Engineer: What is the target, and where does the binder sit?

Analyst: It is a Comamonadaceae protein annotated as calpastatin, possibly just one domain. The binder, a nanobody, sits on a mostly helical patch and its adjoining loop. All structures and outcomes here are computed, with no affinity measured.

Engineer: I number each chain sequentially, without an antibody scheme.

The target is: MTPAGLERFVEAQATVIDTAMEELRAGRKETHWMWFVFPQLYGLGRSRKAQKYGIVDLHEARLYLEHPLLGHRLHECFRLVLQHPDRRADDIFGTVDAMKFRSCATLFDRASATPNSVFHSALKHFYGGKADLETVRLL

The starting nanobody is: QVQLVESGGGLVQPGGSLRLSCAASRSISSFYAMGWYRQAPGKERESVASHVVGQPTYYADSVKGRFTISRDNAKNTVYLQMNSLKPEDTAVYYCTTYDQKTKEASWGQGTQVTVSS

Folding the sequences together gives this model.
């Protein structure tokens, strides 16, 4: 597993990341970027995008967090979501993408070396501290 | 590919300070992102500090207020200033960068920091 495999995320984000961060800052996702801005574990979805942008295992998730661009961007995106304490995840993302956000937070909390990661904080705030069980099962 | 060489590690007592340096083999003016990661024995690597152009600097909660990331473009060097060191800061520290022109991430070989009384 090498950083070259992670280049798919850098490429996908290049044209949309500024828009995604503005939408997150406003507390409402309006355009399509979920698969490659908030990645989830491979095997949770069957679509071509779910497969292309699925994180294959915990090792790739750790490499994602160690990537100087991708890891930083993921932390920042989670920080922007957490700026909306009066909103539910469904109100920010819509119902389907709120489930992807939970899966993403579960995966990267598990990959994080710290017990109080920004991903853990998102699970606590938006999901009652409850991880996505399908992600846990597939890890 | 850019080569990154960390230095400045060593043995220090709790409460002490160290300044880590990460020398790049070429100009760092095109480095869009820079960061420091650490790995303690038997533990997973963790992000300690990172910066992407145009975004707020990130620090792990465990180091916030004690560590500062910076750069000196004239010296092609990225720094991590570590103050008020604790035994739990003991780890190998790795510098990492993302070069916007080459579209490559690079990691150094690491430098050992040991904090013990």
């Amino acid at each position: 597993m090498t950083p070259a495999g992670l280049e798919r995320f850098v490429e996908a984000q290049a044209t949309v990341i500024d828009t995604a961060m503005e939408e997150l800052r406003a507390g409402r996702k309006e355009t399509h970027w979920m698969w490659f801005v908030f990645p989830q574990l491979y095997g949770l979805g069957r679509s071509r995008k779910a497969q292309k942008y699925g994180i294959v295992d915990l090792h790739e998730a750790r490499l994602y967090l160690e990537h100087p661009l991708l890891g930083h961007r993921l932390h920042e995106c989670f920080r922007l979501v957490l700026q909306h304490p009066d909103r539910r995840a469904d109100d920010i993302f819509g119902t389907v993408d709120a489930m992807k956000f939970r899966s993403c937070a579960t995966l990267f909390d598990r990959a994080s070396a710290t017990p109080n990661s920004v991903f853990h904080s998102a699970l606590k705030h938006f999901y009652g501290g409850k991880a996505d069980l399908e992600t846990v099962r597939l890890l | 590919q850019v080569q990154l060489v960390e230095s400045g590690g060593g043995l220090v007592q709790p409460g002490g300070s160290l300044r880590l340096s990460c020398a790049a083999s070429r100009s760092i003016s095109s480095f869009y992102a820079m960061g420091w990661y650490r790995q303690a024995p038997g533990k997973e690597r963790e992000s300690v500090a990172s910066h992407v152009v145009g975004q707020p600097t990130y620090y792990a909660d465990s180091v916030k207020g004690r560590f500062t990331i910076s750069r000196d473009n004239a010296k092609n060097t990225v720094y991590l200033q570590m103050n008020s060191l604790k035994p739990e800061d003991t780890a190998v520290y790795y510098c990492t960068t993302y070069d916007q022109k080459t579209k490559e991430a690079s990691w150094g070989q690491g430098t050992q920091v040991t904090v013990s009384s």

Binder Y32 in CDR1 rests on target L69. In CDR3, T96 touches target P68, and Y98 touches H67, P68 and L69. Is Y32V/T96R/Y98L expected to enhance or reduce affinity?

Analyst: It is expected to reduce it sharply. The mutant has no reliable docked position, so no single substitution can be blamed.

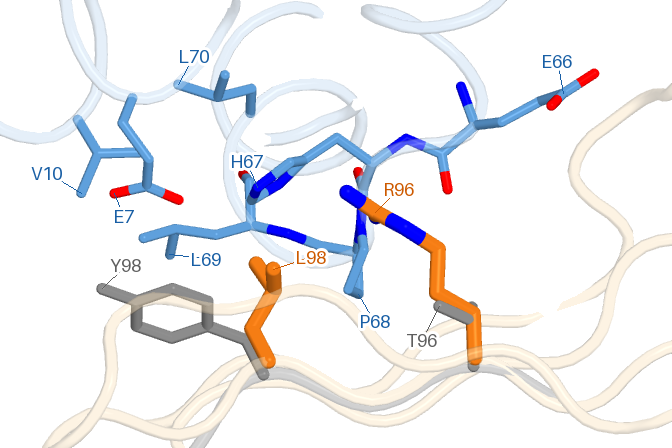
T96R and Y98L are laid onto the starting pose near target H67, P68 and L69, with old side chains gray, new ones orange and target residues blue. Each close-up shows one of several predicted models, with close polar atoms joined by dashes; the text counts only contacts that most of the models share.

Engineer: Take Y32E alone, replacing that ring against target L69. Is it a stronger or weaker binder than the start?

Analyst: Stronger, by prediction, and it becomes the running best. Glutamate keeps the L69 contact and forms a salt bridge with target R73. That charge pairing probably explains the gain.

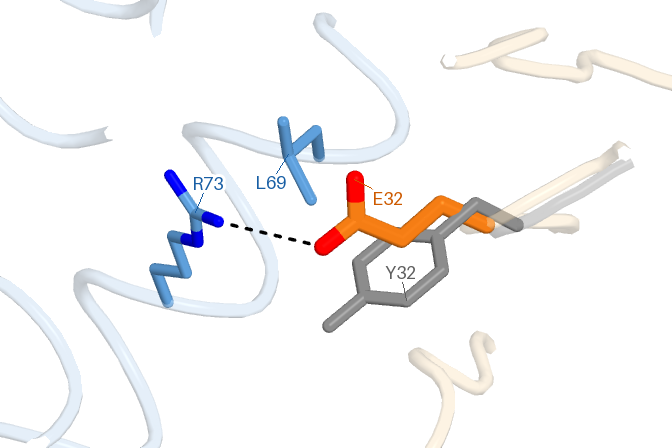
Y32E is shown with target L69 and R73.

Engineer: Binder V52 in CDR2 lies against target L69 and H72. Would swapping to V52I improve our hit?

Analyst: No, it is a large predicted setback. Isoleucine touches the same residues, but binder S50 and Q55 lose their hydrogen bonds to H72. The extra carbon may nudge CDR2 out of place.

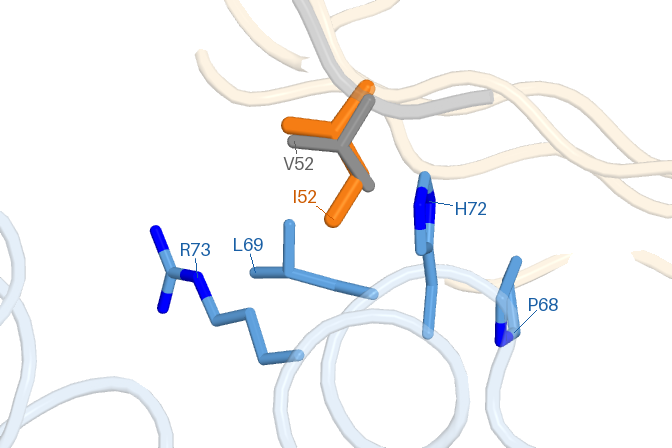
V52I is shown with target L69 and H72.

Engineer: In CDR2, S50 hydrogen-bonds to target H72 and Y58 leans on H75, while binder Y98 now touches V10, H67 and L69. If I order S50K/Y58D/Y98V, should it bind better or worse?

Analyst: Far worse, in the prediction, with no convincing complex. A long lysine could crowd H72 and valine could leave a gap, but their effects cannot be separated.

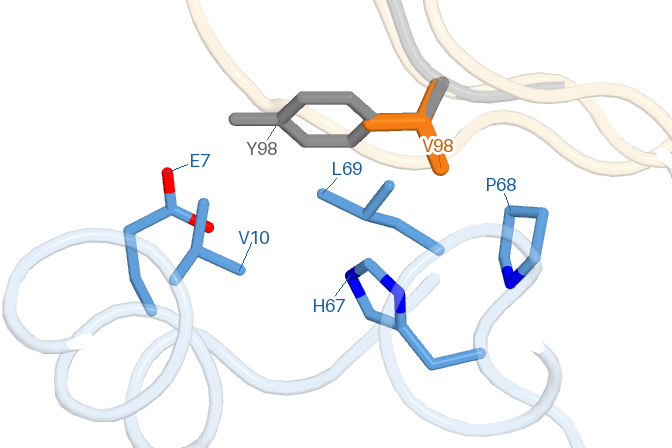
Y98V is laid onto the earlier pose near target V10, H67 and L69.

Engineer: With Y98W alone, at that same spot against target V10, H67 and L69, is binding tightened or loosened?

Analyst: Tightened, as modelled, so the running best is now Y32E/Y98W. Tryptophan keeps those contacts and also reaches P68. Its broad ring, with no hydroxyl to accommodate, plausibly suits this largely nonpolar patch.

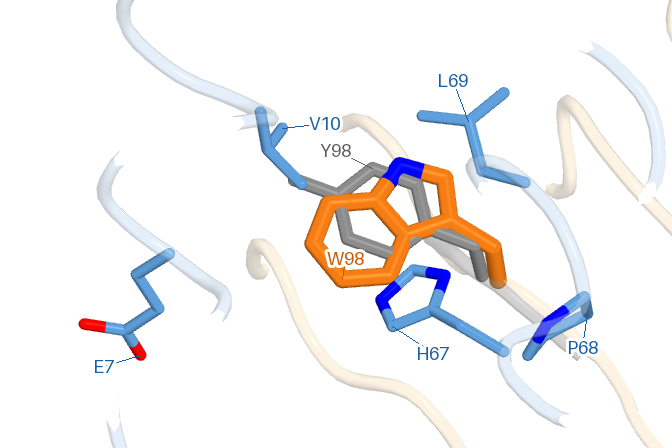
Y98W is shown with target V10, H67, P68 and L69.

Engineer: In CDR3, T97 only grazes target P68, and K101 and E104 make no lasting contact. Is binding impaired by T97N/K101S/E104R?

Analyst: No, it is predicted to be enhanced, and all three join the running best. N97 still only grazes P68, S101 and R104 stay clear of the target, and binder W98 loses its P68 contact. The contacts explain neither the gain nor which substitution supplies it.

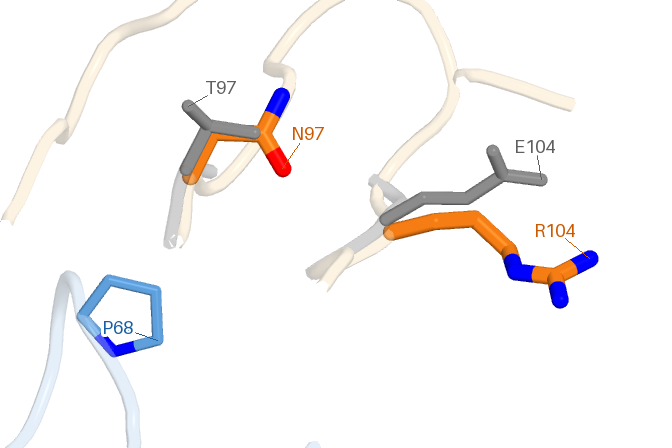
T97N and E104R are shown with target P68.

Engineer: Binder Q55 in CDR2 touches target M21 and hydrogen-bonds to H72. Is Q55I expected to be affinity-enhancing or affinity-reducing?

Analyst: Expected to be neither, so Q55 stays. Isoleucine gives up the hydrogen bond but lies against M21, H72 and E76, while neighboring contacts rearrange. The added packing may offset the lost bond.

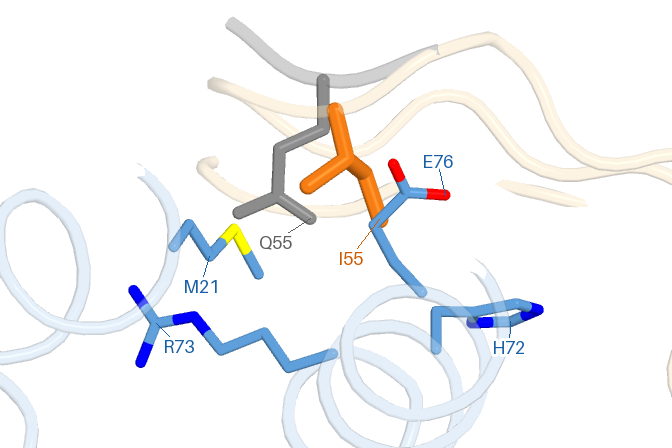
Q55I is shown with target M21, H72 and E76.

Engineer: Binder E32 meets target L69 and R73, S50 bonds to H72, and W98 covers V10, H67 and L69. Is E32W/S50Y/W98S stronger or weaker than the running best?

Analyst: Much weaker, by prediction, with no dependable binding mode. It removes the acid facing R73, adds bulk beside H72 and strips away the ring at 98. Any of these could contribute.

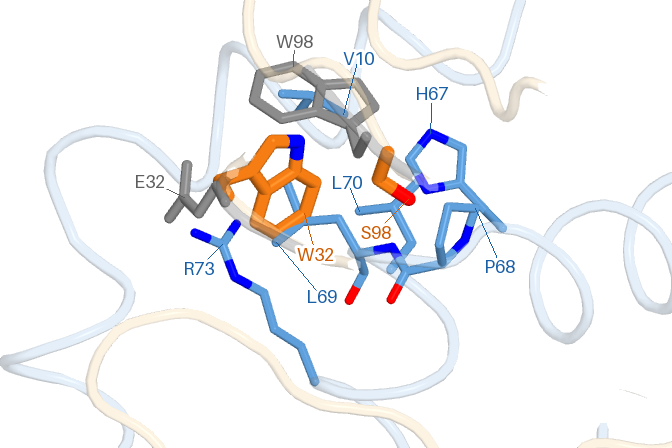
E32W and W98S are laid onto the earlier pose near target V10, H67, L69 and R73.

Engineer: Binder Y58 leans on target H75. Would moving to Y58N improve our hit?

Analyst: No, it is a lateral change in the model, and Y58 stays. Asparagine still touches H75 and adds a hydrogen bond to it, while binder P56 loses its backbone bond to H72. The trade seems even, suggesting the ring is dispensable.

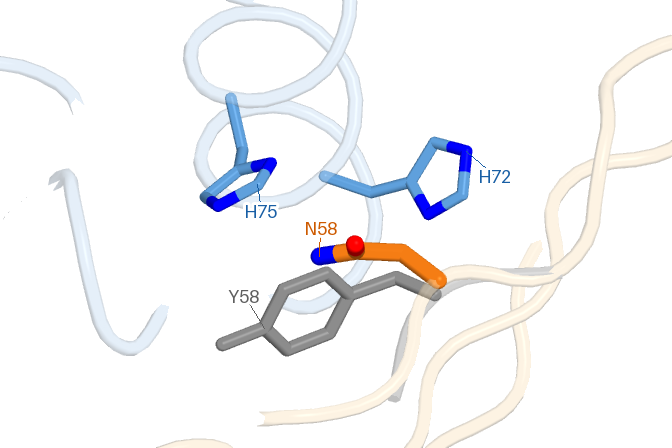
Y58N is shown with target H72 and H75.

Engineer: I'm considering ordering V52L, changing the valine against target L69 and H72. Better or worse?

Analyst: Worse; predicted binding drops steeply. Leucine touches H72 but loses L69, and binder Q55 loses its bond to H72. As with isoleucine, a larger hydrophobic side chain seems to fit poorly.

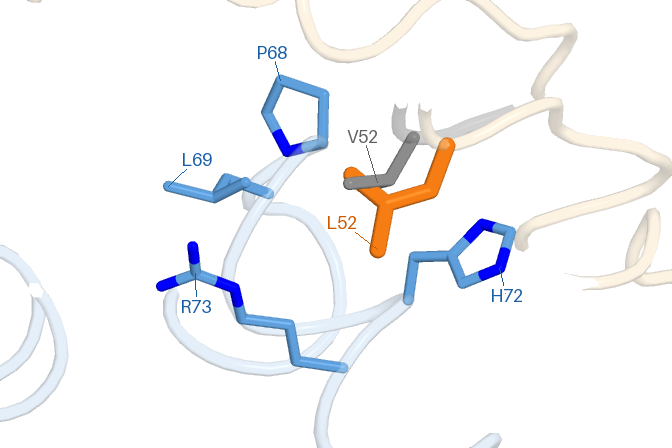
V52L is shown with target L69 and H72.

Engineer: Binder W98 rests on target V10, H67 and L69. Does W98F tighten or loosen binding?

Analyst: Seemingly neither, in the prediction, so W98 stays. Phenylalanine touches the same residues. That suggests a nonpolar aromatic face is enough, though the contacts don't establish why tyrosine does less well.

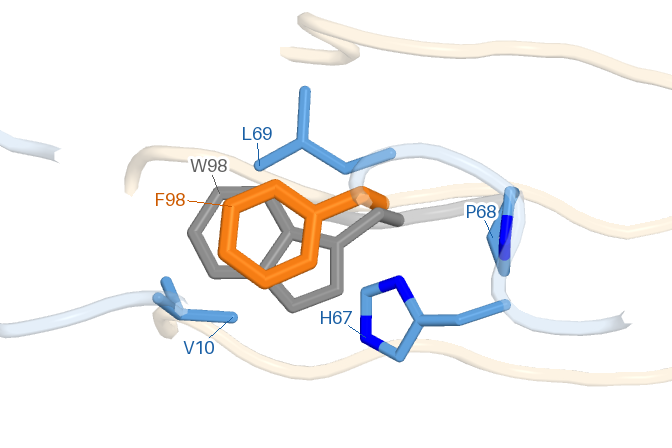
W98F is shown with target V10, H67 and L69.

Engineer: Is binding impaired by V52N, which puts a polar group where valine meets target L69 and H72?

Analyst: Yes, it is predicted to be badly impaired. Asparagine hydrogen-bonds to H72 but loses L69, and binder A33, Y37 and R45 also shed contacts. A new hydrogen bond apparently cannot replace valine's compact, nonpolar fit.

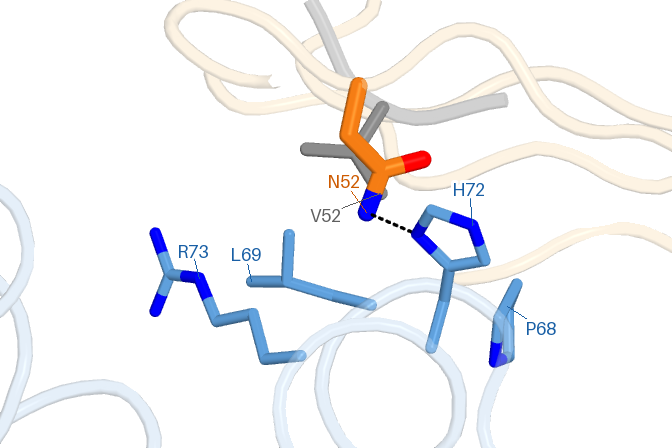
V52N is shown with target L69 and H72.

Engineer: Binder E32 pairs with target R73, V52 touches L69 and H72, and Q55 meets M21 and H72. Should E32R/V52R/Q55E enhance or reduce affinity?

Analyst: A large reduction is expected, and no trustworthy complex emerges. R32 could repel target R73, and R52 may be too big for its space, but neither is isolated here.

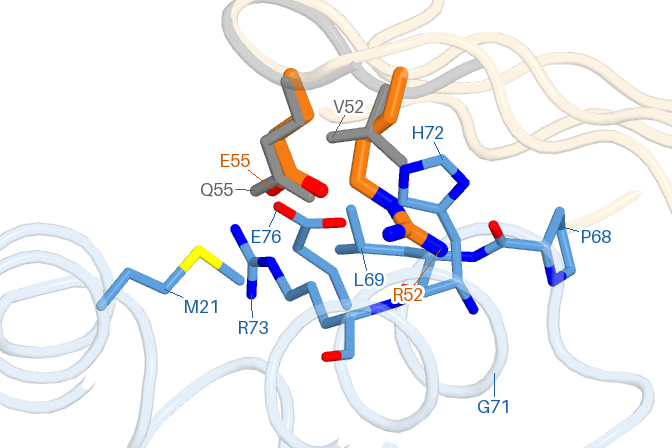
V52R and Q55E are laid onto the earlier pose near target M21, L69, H72 and R73.

Engineer: Binder S50 hydrogen-bonds to target H72. Is S50H a stronger or weaker binder than the running best?

Analyst: A much weaker one, as computed. Histidine presses against H72 without serine's hydrogen bond. Despite new contacts to H72 elsewhere, framework Y37 loses its bond to the target L65 backbone, and Y37 and R45 stop packing against E66. The ring probably forces the binder to shift.

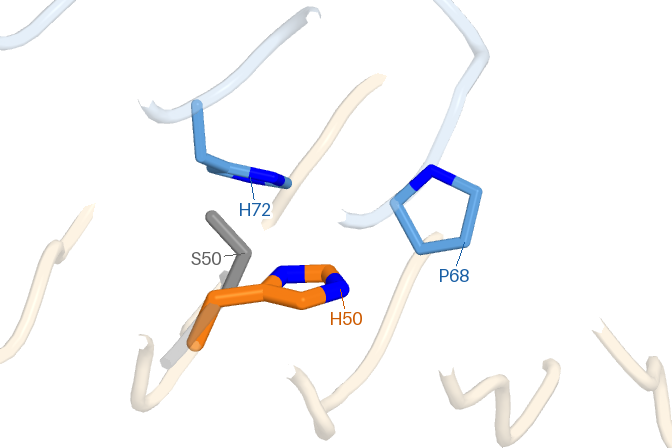
S50H is shown with target P68 and H72.

Engineer: Binder V52 touches target L69 and H72, Q55 meets M21 and H72, and N97 brushes P68. Would V52I/Q55E/N97T improve our hit?

Analyst: No, it is a major predicted setback. The new residues keep those contacts and others form elsewhere, but binder E32 loses both L69 and R73, and Y37 loses its bond to L65. V52I fares badly alone, making it a likely contributor; the other effects are unresolved.

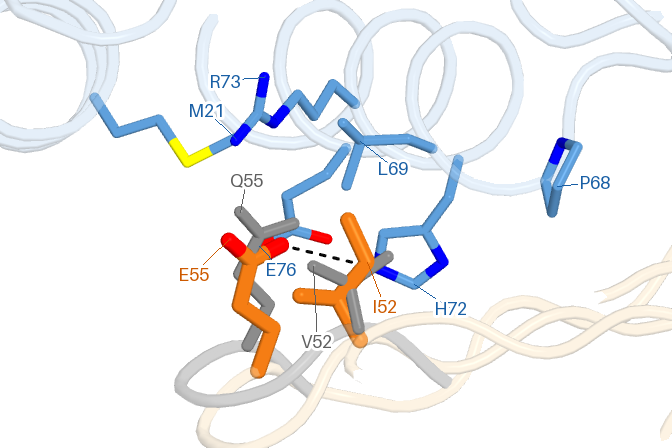
V52I and Q55E are shown with target M21, L69 and H72.

Engineer: Which design comes out best overall?

Analyst: Y32E/T97N/Y98W/K101S/E104R, which is predicted to bind far better than the start and has a confidently modelled interface.

Its sequence is: QVQLVESGGGLVQPGGSLRLSCAASRSISSFEAMGWYRQAPGKERESVASHVVGQPTYYADSVKGRFTISRDNAKNTVYLQMNSLKPEDTAVYYCTNWDQSTKRASWGQGTQVTVSS

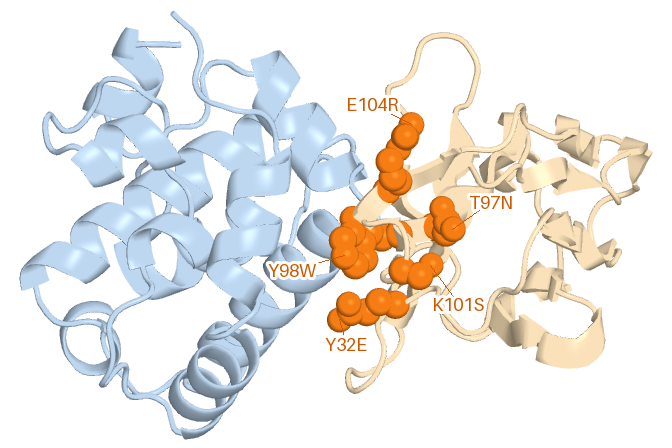
The final complex shows the target in pale blue and the binder in pale orange, with side chains that differ from the start as orange spheres.

Engineer: What does this target want from a binder?

Analyst: The predictions favor nonpolar cover over target P68 and L69, with polar partners around it. On the binder, that means glutamate at 32 to pair with target R73, and tryptophan or phenylalanine at 98 against V10, H67 and L69. Beside target H72, they favor a small hydrogen-bonding serine at 50 and a compact valine at 52.

Binder A33, T96 and A105 also cover P68, while framework Y37, R45 and W107 meet E66, though none of these is varied alone. Position 55 tolerates isoleucine and 58 asparagine. N97, S101 and R104 are favored as a set, for unclear reasons.

The predictions most clearly discourage extra bulk at 50 or 52, even a single carbon at 52, and trading that valine's fit for a hydrogen bond.